A minibinder against the transcription elongation factor GreA

We begin with a helical binder of 68 residues. It rests its first two helices, and the loop between them, against a patch of strands, helices and loops on GreA from candidate-phylum bacteria. Every structure here, and every verdict on whether binding rises, falls or holds, is computed rather than measured.

Here is the target: MEKYFTKEGLEKLKAELNYLRKVKQKEIAQAINKAAAFGDLSENAAYHQAKEELAFLRGRLAELEKIIANAQVIEPHSSDHSVITLGSKIEIEQSGKKEKFQIVLPAEADLAAGKISSQSPLGKALLGKKAGEKIEIDAPKGKICWKIIKVS

And here is the starting design: PSDEELVMEVLEEAVPMIAILVPEAKGKPENVSVNDLIQYVKYLYKTAEDPFRKKILRMAIRTLRKLQ

Modelled complex:
């Protein structure tokens, strides 16, 4: 399930949720009440269809609420070149050894090409940091520390 | 140090790094696969400028492929 969204993408999901809650749910409930007025509900196809649509709608509402509650907003390619975001190319240093990586979406990860997933322990630790900052990652044998040399 | 000792040193230094570069490893060296090692050593080979280091890295790749 996608966790990272642009601000615009998240606002679109919130707008869909609001529409489904306030407009569509009311429309389906009214259709059920109209169909119920005909009396024989067990054989009423319109009533059963409306009930099925309501069940689907409730499922979609629950899904959207979960996505939005868990969403984290990440700005696409910030104008502040010192802040690490998705797509950033970074240079880090540990004990005089420099490494160059690009932070990418999980599906784009390619370690041989220096593309590391935003979901990796290092990717998670780097997101939101600036050049000049130090990061630490807890490992079984102790903390591993790097200095962020450059962000582009 | 022998060429073989240098290869082992490269691999010993690589494993902790790969553990934090690959989500599936979850920061744990014991979860690093042979394929992860091969991919990371290929990255090191592509970025190395020293011919002797490239030789050692190529030897490391060959050693790892025997373990697959």
């Amino acid at each position: 399930m996608e966790k990272y969204f642009t601000k615009e993408g998240l606002e679109k999901l919130k707008a869909e949720l609001n529409y489904l809650r306030k407009v569509k749910q009311k429309e389906i409930a009214q259709a059920i009440n109209k169909a119920a007025a005909f009396g024989d509900l067990s054989e009423n196809a319109a009533y059963h269809q409306a009930k099925e649509e309501l069940a689907f709608l409730r499922g979609r509402l629950a899904e959207l609420e979960k996505i939005i509650a868990n969403a984290q907003v990440i700005e696409p390619h910030s104008s502040d070149h010192s802040v690490i975001t998705l797509g950033s190319k970074i240079e880090i240093e540990q004990s005089g050894k420099k490494e160059k990586f690009q932070i990418v979406l999980p599906a784009e990860a390619d370690l041989a090409a220096g593309k590391i997933s935003s979901q990796s322990p290092l990717g998670k630790a780097l997101l939101g940091k600036k050049a000049g900052e130090k990061i630490e990652i807890d490992a079984p044998k102790g903390k591993i520390c790097w200095k962020i040399i450059k962000v582009s | 140090p022998s060429d073989e000792e240098l290869v082992m040193e490269v691999l010993e230094e690589a494993v902790p790094m790969i553990a934090i570069l690959v989500p599936e490893a979850k920061g744990k060296p014991e979860n690093v696969s042979v394929n992860d090692l091969i991919q990371y050593v290929k990255y090191l080979y592509k970025t190395a400028e020293d011919p002797f280091r490239k030789k050692i890295l190529r030897m490391a790749i060959r050693t790892l492929r025997k373990l697959q």

On the binder's first helix, Met17, Ile20 and Leu21 cover a hydrophobic target surface that includes Phe101, Leu122 and Trp146. Pro23 and Pro29 lean on target loops, while Gln39, Tyr40 and Tyr43 reach across from the second helix. All substitutions are in the binder, and any residue numbered above 68 is the target's. We compare each step with the best design so far, the working design.

1. We start with Leu21→Val. The leucine nestles among the target's Phe101, Leu111, Ile116 and Leu122. The binder ends up with better predicted binding, so we keep the substitution. Valine gives up Phe101, but the binder's Tyr40 now meets that ring and Ile18 reaches Leu111. Perhaps the smaller side chain lets its neighbours settle differently in this design.

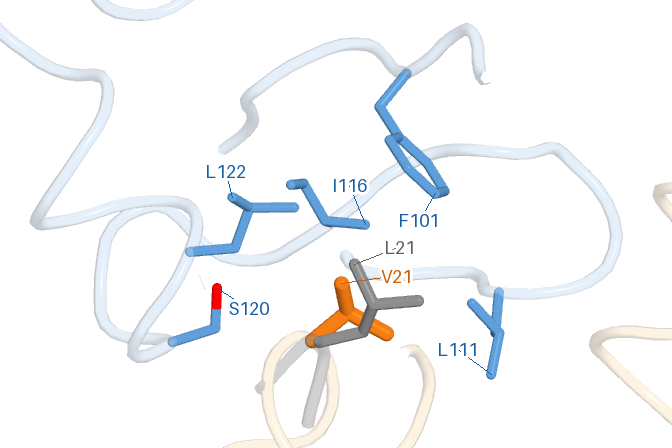
Leu21→Val among target Phe101, Leu111, Ile116 and Leu122, with the old side chain gray, the new one orange and target residues blue. The close-ups each come from a single predicted structure, whose polar contacts are dashed; a bond that most other predictions lack is treated as absent in the text.

2. Next come Pro16→Glu, Met17→Arg and Lys46→Asn. Pro16 has no lasting partner, Met17 lies against the target's Phe101 and Trp146, and Lys46 grazes Ala112. The prediction classes this mutant as strongly affinity-reducing. No reliable pose emerges. A charge pressed into the hydrophobic patch may be responsible, though we cannot separate the substitutions.

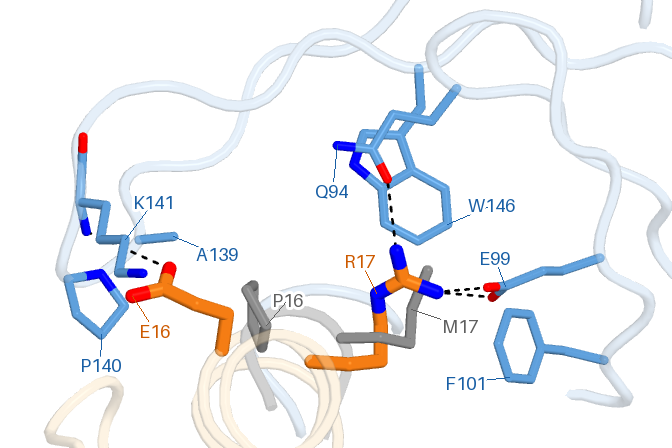
Met17→Arg and Pro16→Glu near target Phe101, Pro140, Lys141 and Trp146.

3. Now take Glu13→Lys, on the first helix, where the glutamate forms a salt bridge with the target's Lys97. Introducing it is expected to lower binding. The new lysine sits close to Lys97, so an attraction has probably become a repulsion in this setting.

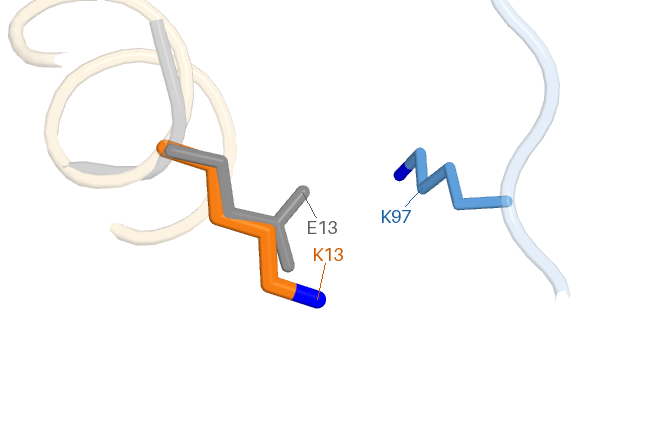
Glu13→Lys beside target Lys97.

4. In the loop we try Pro29→Met, where the proline rests on the target's Pro140. The binder bearing it is modelled to engage less tightly than the working design. Methionine still meets Pro140, but the first helix shifts its contacts: Pro16, Ala19 and Ile20 pick up the target's Lys141, Pro140 and Ala139, and Ile20 loses its packing against Leu122. Proline's rigidity may help keep that helix seated.

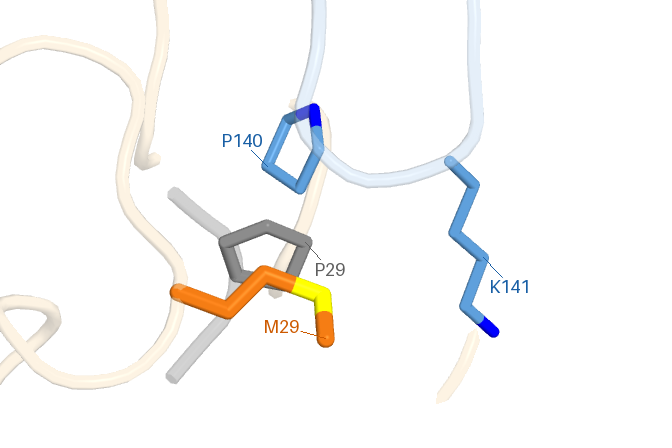
Pro29→Met beside target Pro140 and Lys141.

5. On the second helix, Thr47→Arg replaces a residue with no persistent target contact. Applied to the working design, it favors binding in the prediction, and we carry it forward. Arginine forms a salt bridge with the target's Glu99 and a hydrogen bond to the backbone of Lys98, while the binder's Tyr43 also bonds to Glu99. The long, positive side chain seems to span a gap that threonine cannot.

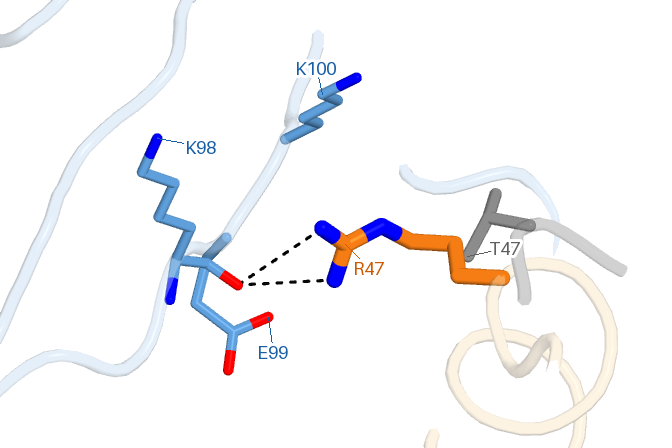
Thr47→Arg beside target Lys98, Glu99 and Lys100.

6. We return to Glu13→Lys, with the glutamate still paired to the target's Lys97. The binder ends up with about the same predicted binding as before, and Glu13 stays. This time the lysine only brushes Lys97. It may escape the repulsion, or Arg47 may make the salt bridge matter less.

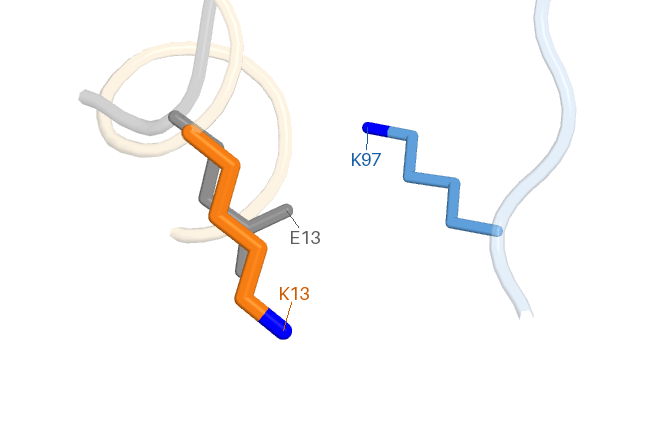
Glu13→Lys and target Lys97.

7. This step combines Ile18→Tyr, Gln39→Val and Arg47→Tyr. Ile18 touches the target's Leu111, Gln39 touches Leu111 and Ala112, and Arg47 bonds to Lys98 and Glu99. The computed verdict is a large loss of affinity. The binder cannot be placed with confidence. Losing arginine's charge and crowding Leu111 are plausible causes, but neither is tested alone.

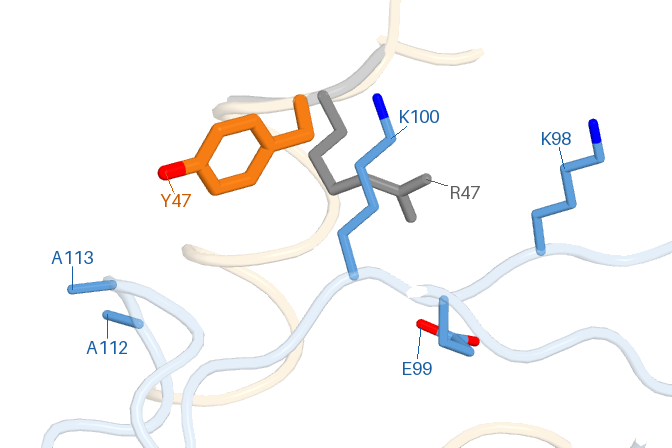
Arg47→Tyr, overlaid on the earlier design's pose, near target Lys98, Glu99 and Lys100.

8. Consider Ile18→Val, Ile20→Val and Tyr43→Phe, each a small trim. Ile18 meets the target's Leu111, and Ile20 lies against Leu122 and Ile137. Tyr43 hydrogen-bonds to Glu99 and the Lys100 backbone, with its ring against Phe101. Introducing the set is predicted to lower binding sharply. The valines keep those partners and phenylalanine still meets Phe101, but the tyrosine's hydrogen bonds vanish, as does the bond from Arg47 to Lys98. The missing hydroxyl is a natural suspect, although the valines may contribute.

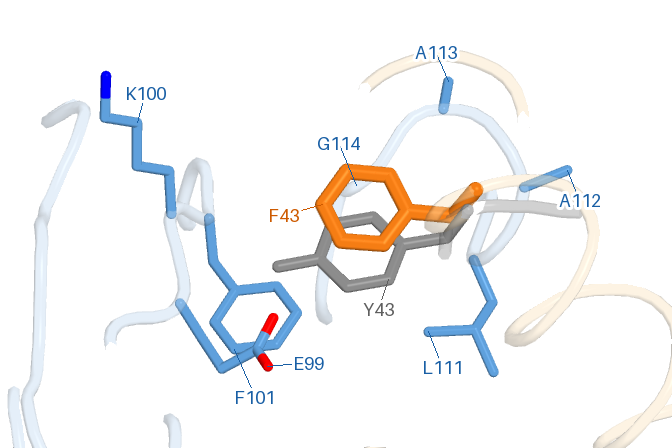
Tyr43→Phe among target Glu99, Lys100, Phe101 and Ala112.

9. Now we have Ile18→Val, Val21→Leu and Thr63→Val. Ile18 rests on the target's Leu111, Val21 at this point touches Phe101, Leu111, Ile116 and Leu122, and Thr63, on the third helix, has no regular partner. This binder is modelled to engage more tightly than the working design, and takes its place. Leu21 keeps the same partners, Val18 only skims Leu111, Val63 stays off the interface, and Met17 loses Phe101. These contacts do not explain the gain. Because leucine returns in company, we cannot say it now beats valine by itself.

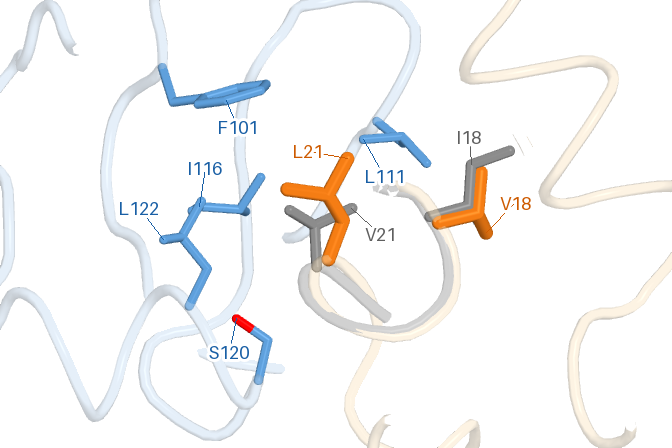
Val21→Leu and Ile18→Val among target Phe101, Leu111, Ile116 and Leu122.

10. Next are Ile20→Glu, Val22→Ala and Tyr43→His. Ile20 sits against the target's Pro121, Leu122 and Ile137, with a backbone hydrogen bond to Leu122. Val22 grazes Leu111, Ser120 and Pro121, and Tyr43 bonds to Glu99 and Lys100. Applied together, they strongly disfavor predicted binding. There is no trustworthy pose to inspect. Burying glutamate among hydrophobic residues is probably costly, but its share is unknown.

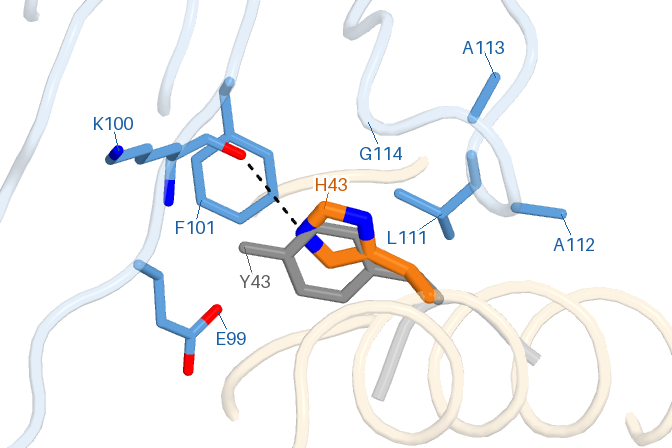
Tyr43→His near target Glu99, Lys100, Phe101 and Ala112.

11. Pro23→Thr changes a loop residue that fits against the target's Ser117, Gln119 and Ser120. The binder ends up binding far worse in the prediction. This substitution alone leaves it without a dependable pose. Proline restricts the backbone, so it may both shape the turn out of the first helix and supply a compact surface for packing.

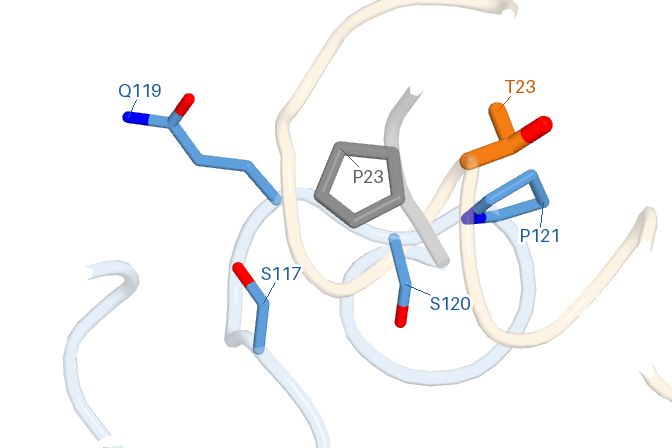
Pro23→Thr, overlaid on the earlier design's pose, near target Ser117, Gln119 and Ser120.

12. We move to Tyr40→Met. The tyrosine hydrogen-bonds to the target's Glu99 and leans on Leu111. This mutant is computed to be affinity-reducing. Methionine keeps Leu111 but loses the bond, which suggests that hydrophobic contact is only part of this position's job.

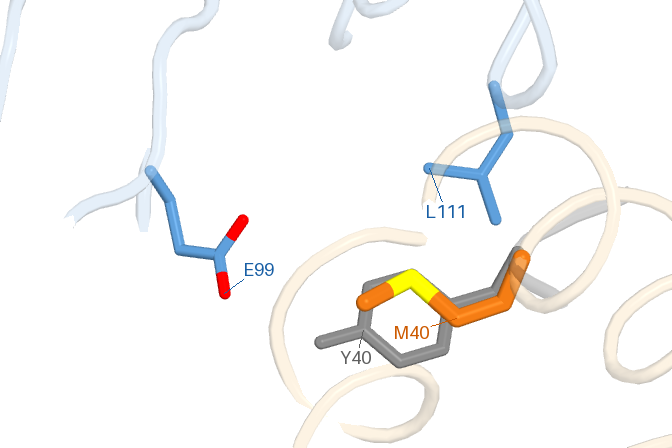
Tyr40→Met beside target Glu99 and Leu111.

13. One turn along is Tyr43→Asn. The tyrosine bonds to the target's Glu99 and Lys100 backbone and covers Phe101, Ala112 and Gly114. Introducing asparagine is expected to lower binding. It holds only Ala112, where it adds a backbone hydrogen bond, while the binder's Met17 regains Phe101. Asparagine appears too short to reach the strand as tyrosine does.

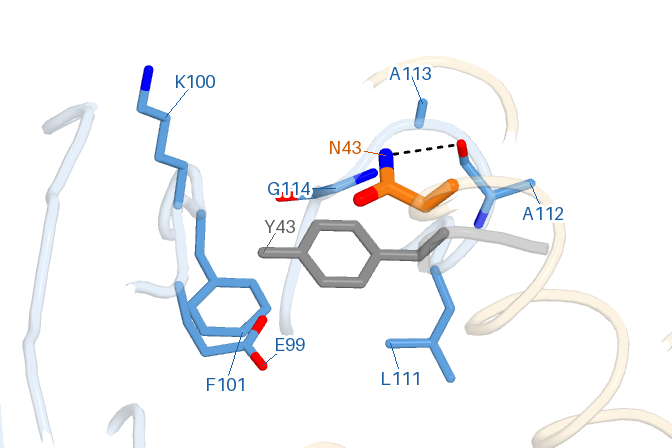
Tyr43→Asn among target Glu99, Lys100, Phe101, Ala112 and Gly114.

14. Back on the first helix, Met17→Asn replaces a side chain lying on the target's Trp146. The binder bearing it is predicted to engage less tightly than the working design. Asparagine leaves Trp146 and scarcely reaches Gln94. A short, polar group is presumably a poor match for that broad aromatic surface.

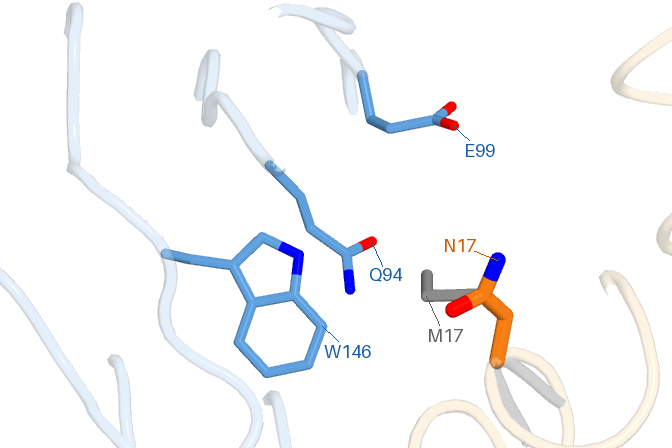
Met17→Asn near target Gln94, Glu99 and Trp146.

15. Here we take Asp3→Glu, Lys26→Gly and Lys46→Arg. Asp3 has no stable partner, Lys26 brushes the target's Pro121, and Lys46 hydrogen-bonds to the Ala112 backbone. Applied to the working design, the set is computed to be binding-neutral, and we do not keep it. Arginine preserves the bond and adds packing on Ala112, while the other positions stay peripheral. That fits conservative or marginal changes, though opposing effects could cancel.

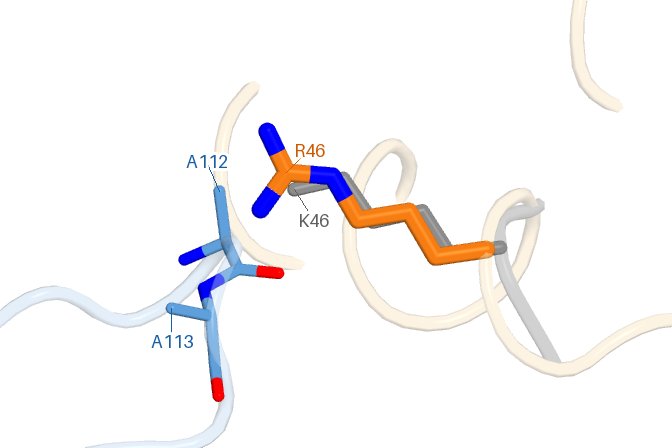
Lys46→Arg beside target Ala112 and Ala113.

16. Val22→Ser alters a loop residue in light contact with the target's Leu111, Ser120 and Pro121. The binder ends up with worse predicted binding. Serine still skims Ser120 and Pro121 but no longer Leu111. Such faint contacts explain little, and valine may also support the loop's shape.

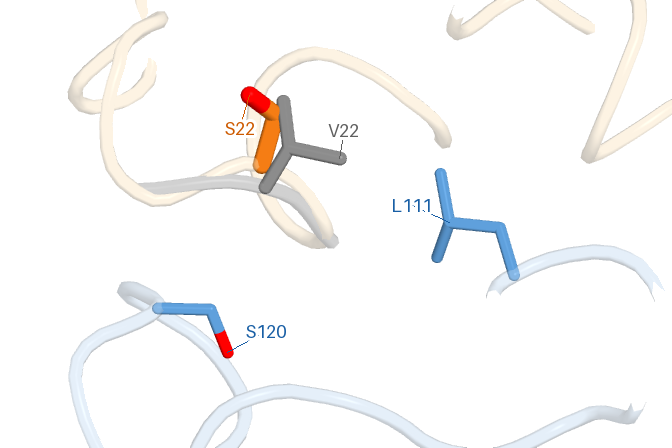
Val22→Ser near target Leu111 and Ser120.

17. Staying in the loop, we try Pro23→His, Lys26→Leu and Gly27→Met. Pro23 rests on the target's Ser117, Gln119 and Ser120, Lys26 grazes Pro121, and Gly27 grazes Pro121 and Pro140. The prediction classes this mutant as severely affinity-reducing. Its placement on the target is uncertain. Losing Pro23 could be enough, given step 11, but the other substitutions may also disturb the loop.

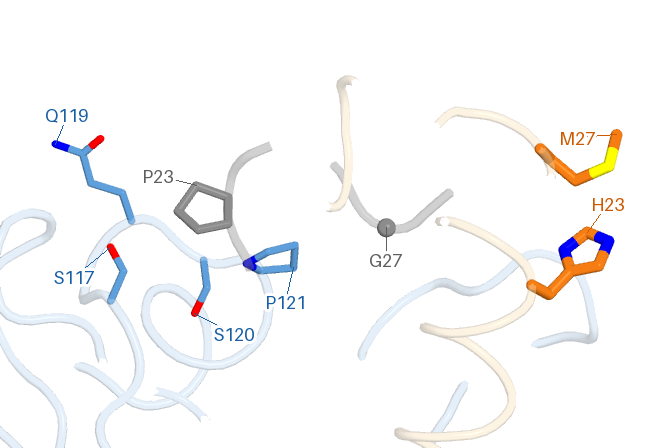
Pro23→His and Gly27→Met, overlaid on the earlier design's pose, near target Ser117, Gln119, Ser120 and Pro121.

The best design overall is therefore the one from step 9, predicted to bind far better than the start and with a confidently modelled interface. It carries Ile18→Val, Thr47→Arg and Thr63→Val, and position 21 is leucine again.

Here is its sequence: PSDEELVMEVLEEAVPMVAILVPEAKGKPENVSVNDLIQYVKYLYKRAEDPFRKKILRMAIRVLRKLQ

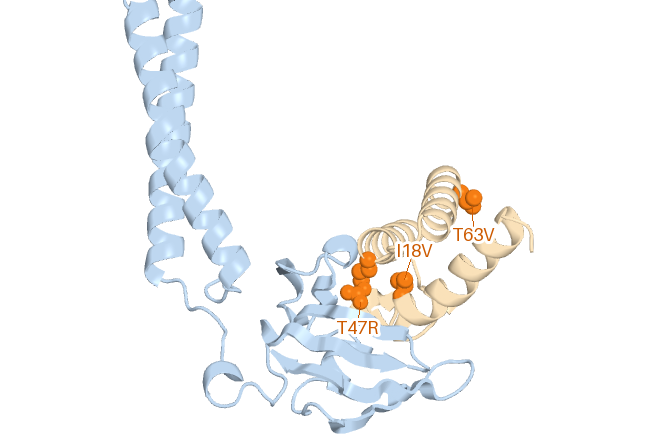
The whole final complex, with the target pale blue, the binder pale orange and the side chains that differ from the start as orange spheres.

So what does GreA want from a binder? On the first helix, the predictions favor hydrophobic side chains: methionine at 17 against the target's Trp146, isoleucine at 20 against Leu122 and Ile137, and leucine or valine at 21, perhaps depending on the neighbours. Position 20 changes only in combinations, so its case is less certain. In the loop they favor proline at 23 above all, along with valine at 22 and proline at 29.

On the second helix, they favor tyrosines at 40 and 43, which combine ring packing with hydrogen bonds to the target's Glu99. Arginine at 47 improves predicted binding when it arrives, although its salt bridge is not among the final model's steady contacts. Glutamate at 13 is the safer partner for the target's Lys97, even if the benefit depends on context. By these predictions, we should avoid polar or charged residues on the hydrophobic face, replacements for the loop prolines, and substitutions that give up the tyrosines' hydrogen bonds.